Designing an antibody against a DUF4357 domain

This site poses a problem of mixed chemistry. Its strands and loops set greasy side chains beside charged and polar ones, so a binder must cover the former without burying the latter unpartnered. The target is a DUF4357 domain-containing protein from Bacilli, possibly just one domain of it, and the binder is an antibody Fv.

Target: MGTLGHKVFENLTEVKTQIEKPETSYNEDKLLLYLKRKSRKSGITIEATCKQTNEGFVVLKGSHIETIDSESIPSGIKDIRKKSQVDVNGILQEDVLFRSPSYAAAFVVGGHANGLTEWKAENGKTLKEIEHIHESTE

Starting design: VH: EVQLVESGAEVVKPGASVKMSCKASGYTSAGSVIHWIKQTPGQGLEWIGAIQFSRDQTSYTQKFKVKATLTSDKSSSTAYMQLSSLTSEDSAVYFCARTSRDYYGALAYWGQGTSVTVSS VL: DIVMTQSPASLTVSLGQRATISCRASKSLKLLPYNFLHWYQQRPGQPPKLLIYLASNLESGVPARFNGSGSGTDFTLNIHPVEEEDAATYYCQHSVNSVSTFGSGTKLEIK

In silico complex, binder last:
């Protein structure tokens, strides 16, 4: 078995997870989901948009992000919220990718959230209802 | 109902500093954002900056980054603006304004204005 | 920074007619699903009053004769029919990004 020409490649190990930013694609059909919820803490109505993609759930810039963390907020979500670019009006300035709809919803509302019921398609169906339709089998 | 009450008129000398206040009354949330706007007599509106109480987050127009300092006192629902190194160009009415919760930066509530006169 | 251009700088309109005020932004003000553009009325000696938020939504208590339209970079405020109480200066304002800007204003006079 002969060895013909080779190069040594260095392997790098990633140490920590960072805020994930999605690949930009503007020509693909996408399922848009909407969250609208009145905050009990602030009285603010929070409205956000996310895009369901093969990579997960992308909370889109222009979404309104609750600025008050609940006391029970998951620590991972709290960290991502600190790192995200949200302006003084609570408006998200860059897209943020989440692997679960519940993490995407928790990011928006600043606390625990059930993404299957919080995210709704334009026709008003919840993500749970959409998944139920697609799970029809014997 | 939400009302914004600003501190009274100020007459000050060039080179001095002035600190004005904007107190929100009625229902306010910890997520409140107070904006500050300058209006020179007979002229338009000039946005200075904003402060969000819950995160101590501020934003300024480049022109005002050195001139103005925004602070807040969450316990009293009061925002403050300090203007430094005053010149005659700083003579104006200064409004504070607050967003409505559902209007995404639209300024639904306005104070009556604080008049600042810089005279030698 | 986003530059906001209002036109005209002033206009005079007969009672009962239509006033049309334009606001153009140097960059799009649309972040889905909204256009972050707002309109204000300011009468002499008073603070500004919000008329229209998010391009086309009428603020509570504002008469239906005020109408906001447009998207992206081009926005219009229409007042029809114009009444005497509408004599004022009108401003557009964006709330995109961390820094906001007002238009230069349009003075409306009623003849």
């Amino acid at each position: 078995m002969g060895t013909l020409g080779h190069k040594v490649f260095e392997n790098l190990t990633e140490v920590k997870t960072q805020i994930e930013k999605p690949e930009t694609s503007y020509n693909e059909d996408k399922l848009l989901l909407y969250l609208k919820r009145k905050s009990r803490k602030s009285g603010i109505t929070i409205e956000a948009t996310c895009k369901q993609t093969n990579e997960g759930f992308v909370v889109l810039k222009g979404s309104h992000i609750e600025t008050i963390d609940s006391e029970s907020i998951p620590s991972g979500i709290k960290d991502i919220r600190k790192k995200s670019q949200v302006d003084v009006n609570g408006i998200l300035q860059e897209d943020v990718l989440f692997r679960s709809p519940s993490y995407a919803a928790a990011f928006v509302v600043g606390g625990h959230a059930n993404g299957l019921t919080e995210w709704k398609a334009e026709n008003g169906k919840t993500l749970k209802e959409i998944e139920h339709i697609h799970e029809s089998t014997e | 109902e939400v009302q914004l009450v600003e501190s009274g008129a100020e007459v000050v000398k060039p080179g001095a500093s002035v600190k004005m206040s904007c107190k929100a009354s009625g229902y306010t949330s910890a997520g409140s954002v107070i904006h500050w706007i300058k209006q020179t007599p007979g002229q338009g509106l000039e946005w200075i900056g904003a402060i969000q109480f819950s995160r101590d987050q501020t934003s300024y127009t480049q022109k005002f980054k050195v001139k103005a300092t925004l602070t807040s006192d969450k316990s009293s629902s009061t925002a403050y603006m300090q203007l430094s190194s005053l010149t005659s160009e700083d003579s104006a009415v200064y409004f504070c304004a607050r967003t409505s919760r559902d209007y995404y930066g639209a300024l639904a509530y306005w104070g009556q204005g604080t008049s600042v006169t810089v005279s030698s | 920074d986003i530059v906001m251009t209002q036109s005209p700088a002033s206009l005079t309109v007969s009672l009962g007619q239509r006033a049309t005020i334009s606001c153009r932004a140097s960059k799009s003000l649309k972040l889905l699903p909204y256009n972050f553009l707002h309109w204000y009325q300011q009468r002499p000696g008073q603070p500004p009053k919000l008329l229209i938020y998010l391009a086309s939504n009428l603020e509570s208590g504002v008469p239906a004769r005020f109408n906001g339209s447009g998207s992206g970079t081009d926005f219009t405020l229409n007042i029809h029919p114009v009444e005497e109480e509408d004599a004022a200066t009108y401003y557009c304002q964006h709330s995109v990004n961390s820094v906001s800007t007002f238009g230069s204003g349009t003075k409306l006079e009623i003849k």

Residues are numbered sequentially along each chain, not by an antibody scheme. Binder residues are marked heavy or light, and CDR-H1 to CDR-L3 are the binding loops. All structures and outcomes here are model predictions, untested by experiment.

1. Does T to S at heavy position 99, with Y to G at heavy position 104, improve binding, or is it a liability? Prediction: it's a liability. In the starting CDR-H3, heavy Y104 lies against target E47, H64 and I91, while heavy T99 only grazes target N89. The variant cannot be placed reliably on the target. Losing the large ring is the likelier cause, though the substitutions are not separated. The starting design stays.

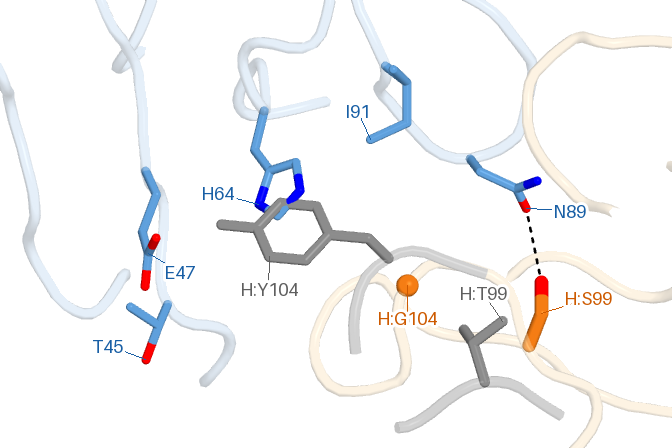
Heavy Y104G and T99S near target E47, H64, N89 and I91, with old side chains gray, new ones orange and target residues blue. The close-ups each come from a single predicted structure, whose polar contacts are dashed; a bond that most other predictions lack is treated as absent in the text.

2. Does A to K at heavy position 30 compromise binding relative to the best design so far? Prediction: no, it roughly matches it. Alanine and lysine both rest against target I68 from CDR-H1. The added charge finds no partner, and alanine stays.

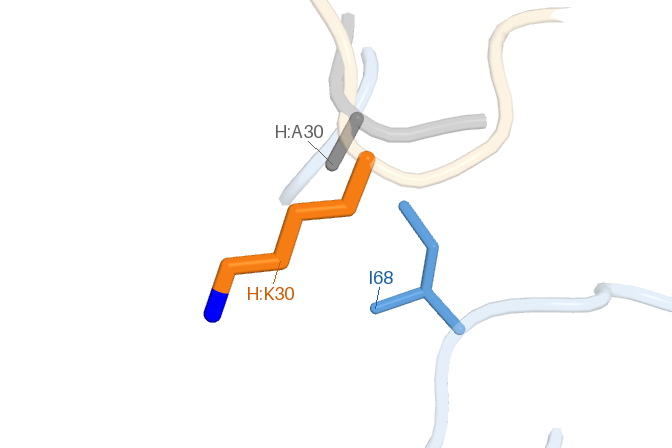
Heavy A30K beside target I68.

3. Can you tell whether S to D at heavy position 29 compromises binding? Prediction: binding is intact, at about the same level. Neither side chain keeps a steady contact with the target, so the acid seems to have little to gain or disturb in this part of CDR-H1. Serine stays.

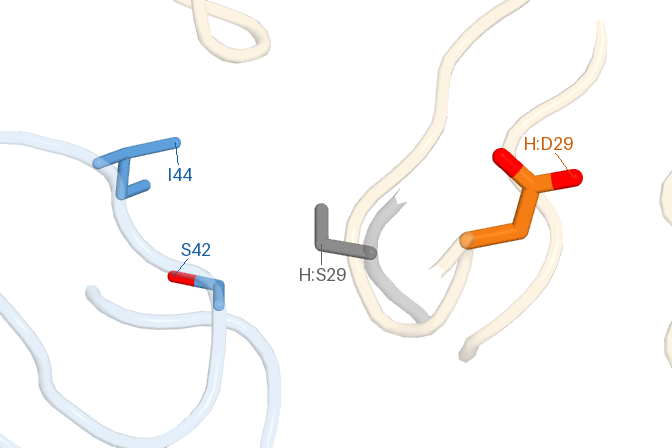
Heavy S29D near target S42 and I44.

4. Would T to V at heavy position 99, with V to A at light position 96, make a stronger or a weaker candidate? Prediction: stronger, it seems. Heavy V99 skims target N89 just as threonine does. In CDR-L3, light A96 brushes target Q93, where valine has no steady contact, and heavy S29 gains a hydrogen bond to the backbone of target S42. Such faint contacts at the substituted positions explain little, and neither can take the credit alone. Both are carried forward.

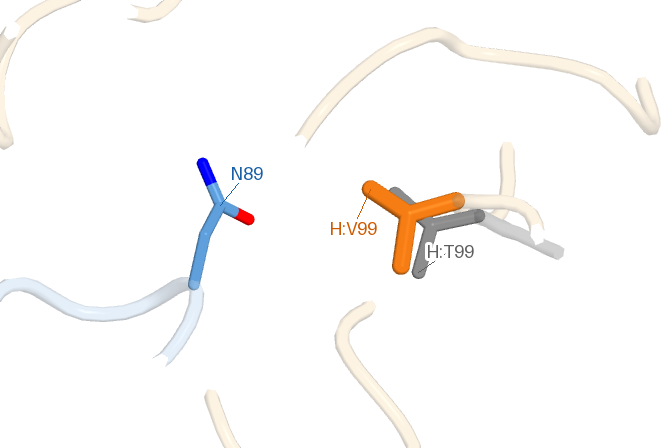
Heavy T99V beside target N89.

5. Does L to M at light position 32 improve binding, or is it a liability? Prediction: neither; it's about neutral. This CDR-L1 leucine lightly touches target L60, K61 and G62, while methionine grazes only G62. Elsewhere, the backbones of heavy D102 and Y103 gain hydrogen bonds to target H64, with no net benefit. Leucine stays.

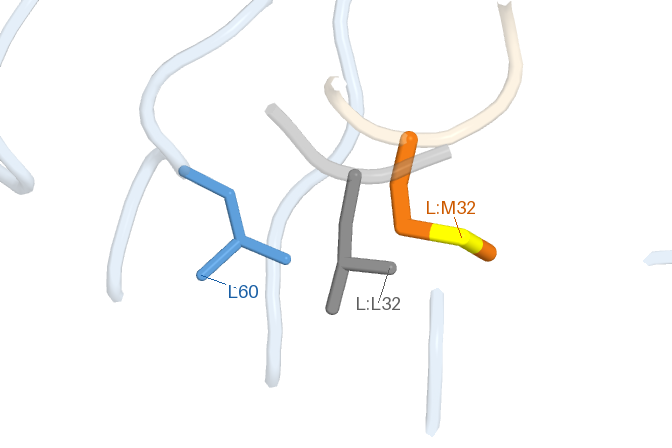
Light L32M near target L60.

6. Does L to W at light position 31, with A to L at light position 96, compromise binding relative to the best design so far? Prediction: yes, severely. Light L31 fits against target K61 and G62, and light A96 sits at the edge of target Q93. With both enlarged, no dependable binding arrangement emerges. Crowding at either position is plausible, and both substitutions are dropped.

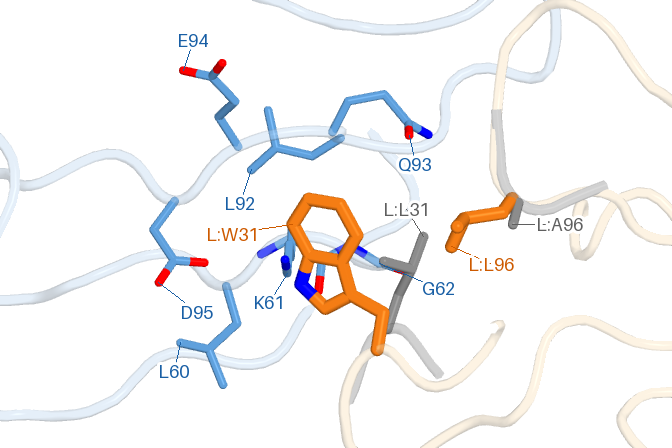
Light L31W and A96L, laid onto the earlier design's pose, near target K61, G62 and Q93.

7. Can you tell whether Y to R at heavy position 104, with S to P at light position 98, compromises binding? Prediction: it doesn't; it strengthens it. Heavy Y104 hydrogen-bonds to target E47 and lies against H64 and I91. Arginine keeps that packing, forms a salt bridge with E47, and hydrogen-bonds to the backbone of target E47 and G62. Its long stem and charged tip appear to suit an acid beside a greasy patch. Light P98 also settles against target D87 and Q93, where serine only skims D87 and V88, so either substitution may contribute. Both are carried forward.

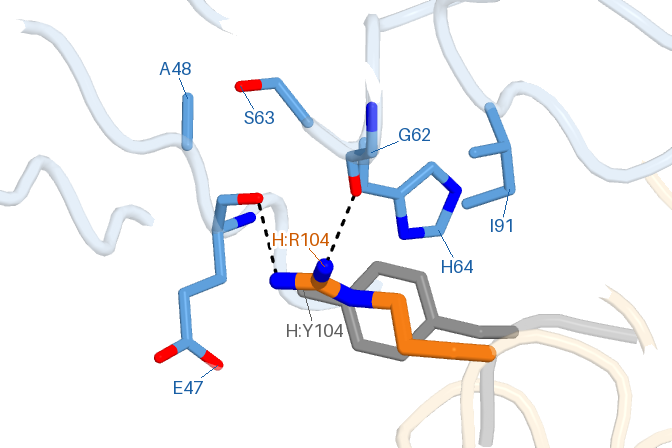
Heavy Y104R among target E47, G62, H64 and I91.

8. Would Q to N at heavy position 52 make a stronger or a weaker candidate? Prediction: neither; it seems equivalent. This CDR-H2 glutamine rests on target T67 and V88. The shorter asparagine gives up T67 but keeps V88 and hydrogen-bonds to its backbone. Heavy R55 also loses its close approach to the like-charged target R81. The changes may offset one another, and glutamine stays.

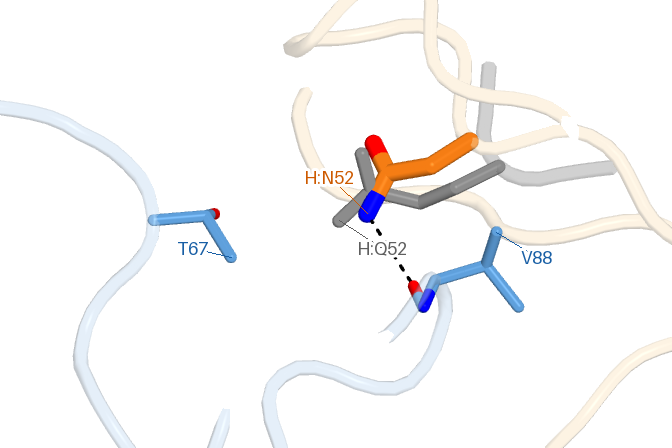
Heavy Q52N beside target T67 and V88.

9. Does Y to K at heavy position 27 improve binding, or is it a liability? Prediction: neither; it's essentially neutral. The CDR-H1 tyrosine only brushes target S42, and lysine makes no lasting contact. So marginal a touch appears dispensable. Tyrosine stays.

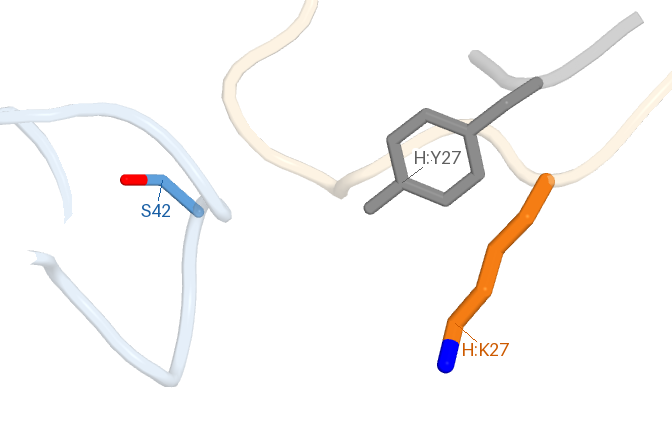
Heavy Y27K near target S42.

10. Does P to K at light position 33 compromise binding relative to the best design so far? Prediction: no, it's a large improvement. The CDR-L1 proline leans on target Y34, whereas lysine forms a salt bridge with target E47. Light L32 now nestles against target T49 and G62, and heavy R55 hydrogen-bonds to the backbone of target R81. Heavy R104 keeps its salt bridge but loses its packing on E47 and its bonds to the backbone of E47 and G62. This lone substitution earns the credit, probably through charge pairing and perhaps by letting the loop resettle without proline. It is carried forward.

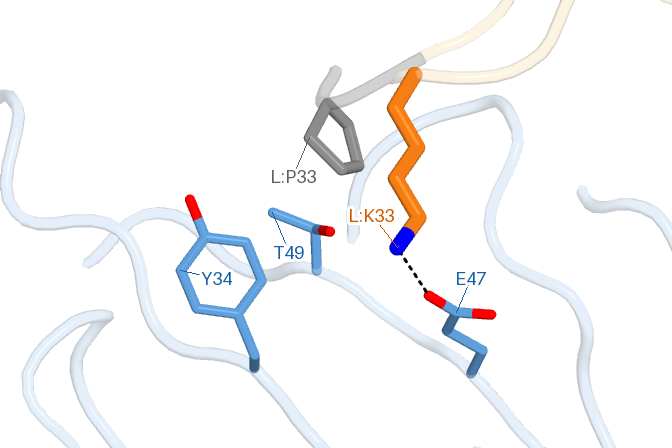
Light P33K with target Y34, E47 and T49.

11. Can you tell whether A to E at heavy position 30, with D to V at heavy position 102, compromises binding? Prediction: yes, binding is compromised. In CDR-H3, heavy D102 lies against target I44 and T45 and hydrogen-bonds to both the side chain and backbone of T45. Valine still touches T45 but cannot supply those bonds, the likelier source of the loss. Heavy E30 meets target I68 more fully than alanine does, and may also play a part. Neither is kept.

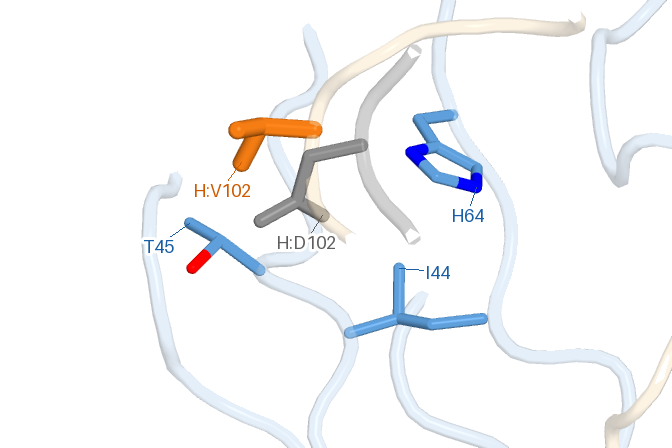
Heavy D102V beside target I44, T45 and H64.

12. Would Q to M at heavy position 57, with D to S at heavy position 102, make a stronger or a weaker candidate? Prediction: weaker, it seems. In CDR-H2, methionine lies against target D87 and V88 but forfeits glutamine's hydrogen bond to the backbone of target V86. Heavy S102 keeps only aspartate's bond to the backbone of target T45. Heavy Q52 gains packing on target T67, which apparently does not make up for these losses. Both substitutions are dropped.

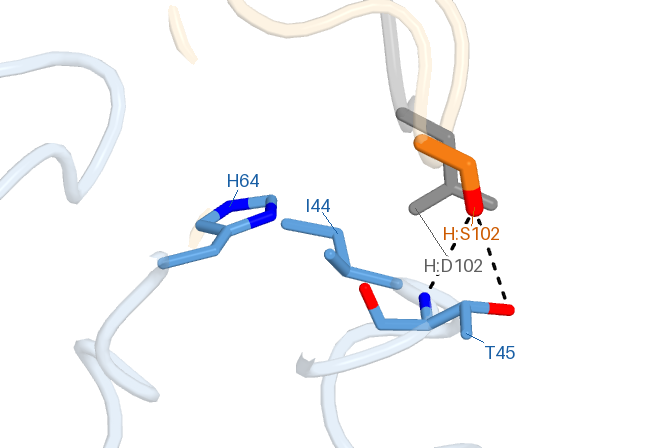
Heavy D102S beside target I44, T45 and H64.

13. Does R to P at heavy position 101, with P to S at light position 98, improve binding, or is it a liability? Prediction: neither; it's about neutral. Heavy R101 hydrogen-bonds to the backbone of target S42 and covers G43, which proline only grazes. Light S98 retains just a faint touch on target D87 from proline's contacts with D87 and Q93. Unless the effects cancel, neither position is critical, which hints that heavy R104 drives the gain in design 7. The best design so far stands.

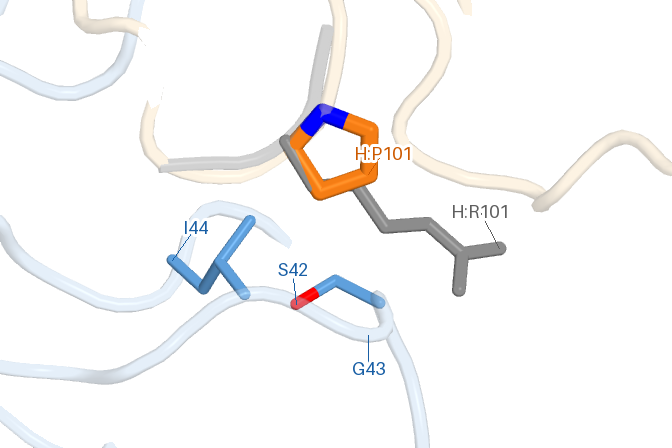
Heavy R101P near target S42, G43 and I44.

14. Does A to L at heavy position 30, with L to F at light position 32, compromise binding relative to the best design so far? Prediction: yes, badly. Heavy L30 sits more firmly on target I68. Light F32 keeps target T49 and L60 and reaches target L32, but leaves K61 and G62. Heavy D102 loses its packing and backbone bond at target T45, although heavy R104 regains its bonds to the target backbone. The rigid ring may shift the interface, but the heavy substitution cannot be cleared. Neither is kept.

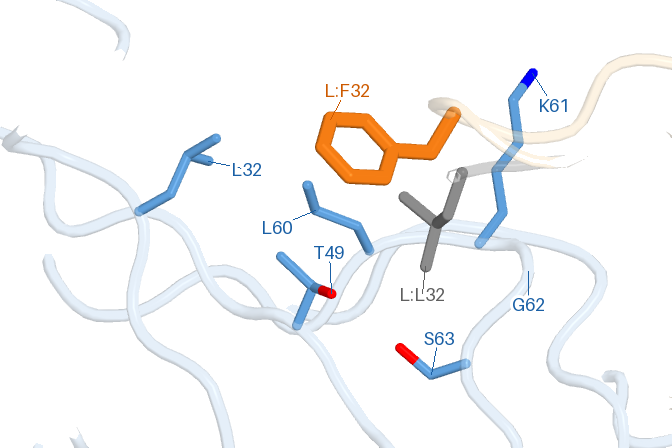
Light L32F among target L32, T49, L60, K61 and G62.

15. Can you tell whether D to T at heavy position 102, with F to D at light position 36, compromises binding? Prediction: yes, binding suffers. Heavy T102 merely skims target I44, T45 and H64, without aspartate's hydrogen bonds. Light D36 abandons target I91, which phenylalanine covers, and heavy R104 loses its salt bridge to target E47. An acid seems a poor substitute for a ring beside isoleucine, though either change could be responsible. Both are dropped.

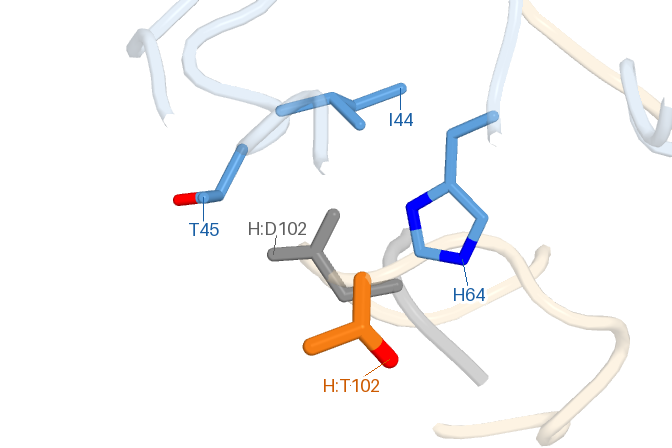
Heavy D102T beside target I44, T45 and H64.

16. Would R to G at heavy position 104, with L to D at light position 32, make a stronger or a weaker candidate? Prediction: much weaker, it seems. Glycine loses the salt bridge to target E47 and the packing on H64, and scarcely reaches I91. Light D32 hydrogen-bonds to target T49 and keeps L60, but gives up K61 and G62. Light Y34 also loses its packing on E47. Both substitutions plausibly hurt, and neither is kept.

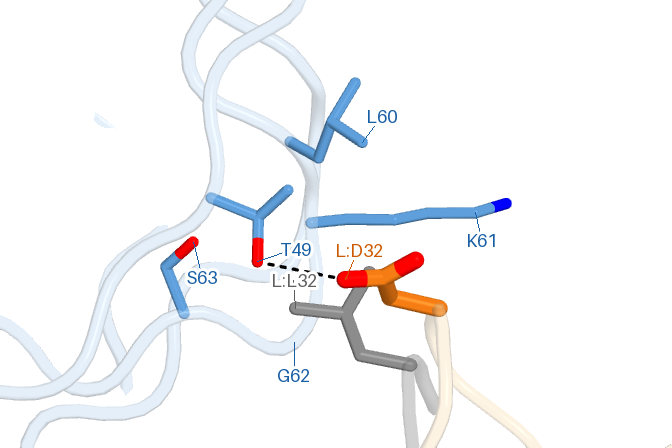
Light L32D among target T49, L60, K61 and G62.

The best overall is design 10, predicted to bind far better than the start. It carries heavy V99 and R104 with light K33, A96 and P98, and its interface is modelled with confidence.

Final design: VH: EVQLVESGAEVVKPGASVKMSCKASGYTSAGSVIHWIKQTPGQGLEWIGAIQFSRDQTSYTQKFKVKATLTSDKSSSTAYMQLSSLTSEDSAVYFCARVSRDYRGALAYWGQGTSVTVSS VL: DIVMTQSPASLTVSLGQRATISCRASKSLKLLKYNFLHWYQQRPGQPPKLLIYLASNLESGVPARFNGSGSGTDFTLNIHPVEEEDAATYYCQHSANPVSTFGSGTKLEIK

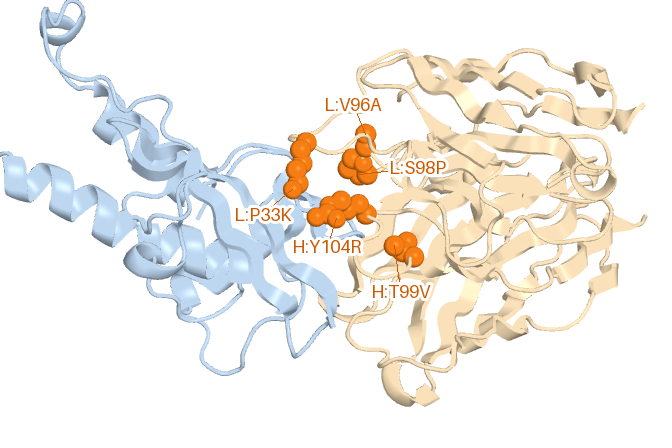
The final complex, with the target pale blue, the binder pale orange and side chains that differ from the start as orange spheres.

What does this target want from a binder? Above all, the predictions favor positive charge around target E47: lysine at light 33, and arginine at heavy 104, long enough to lie against target H64 and I91 too. They favor aspartate at heavy 102 for hydrogen bonding to target T45, leucines at light 31 and 32 along target L60 to G62, and phenylalanine at light 36 over target I91. Heavy V33, Q52 and Q57 surround target V88, with Q57 bonding to the neighbouring backbone, and heavy H35 bonds to target N89. Heavy 27 and 29 appear tolerant.

The predictions disfavor glycine at heavy 104, replacing heavy D102, bulkier side chains at light 31 and 96, an aromatic ring at light 32, and acids at light 32 or 36. These warnings all come from paired substitutions, so each is less certain than the case for light K33.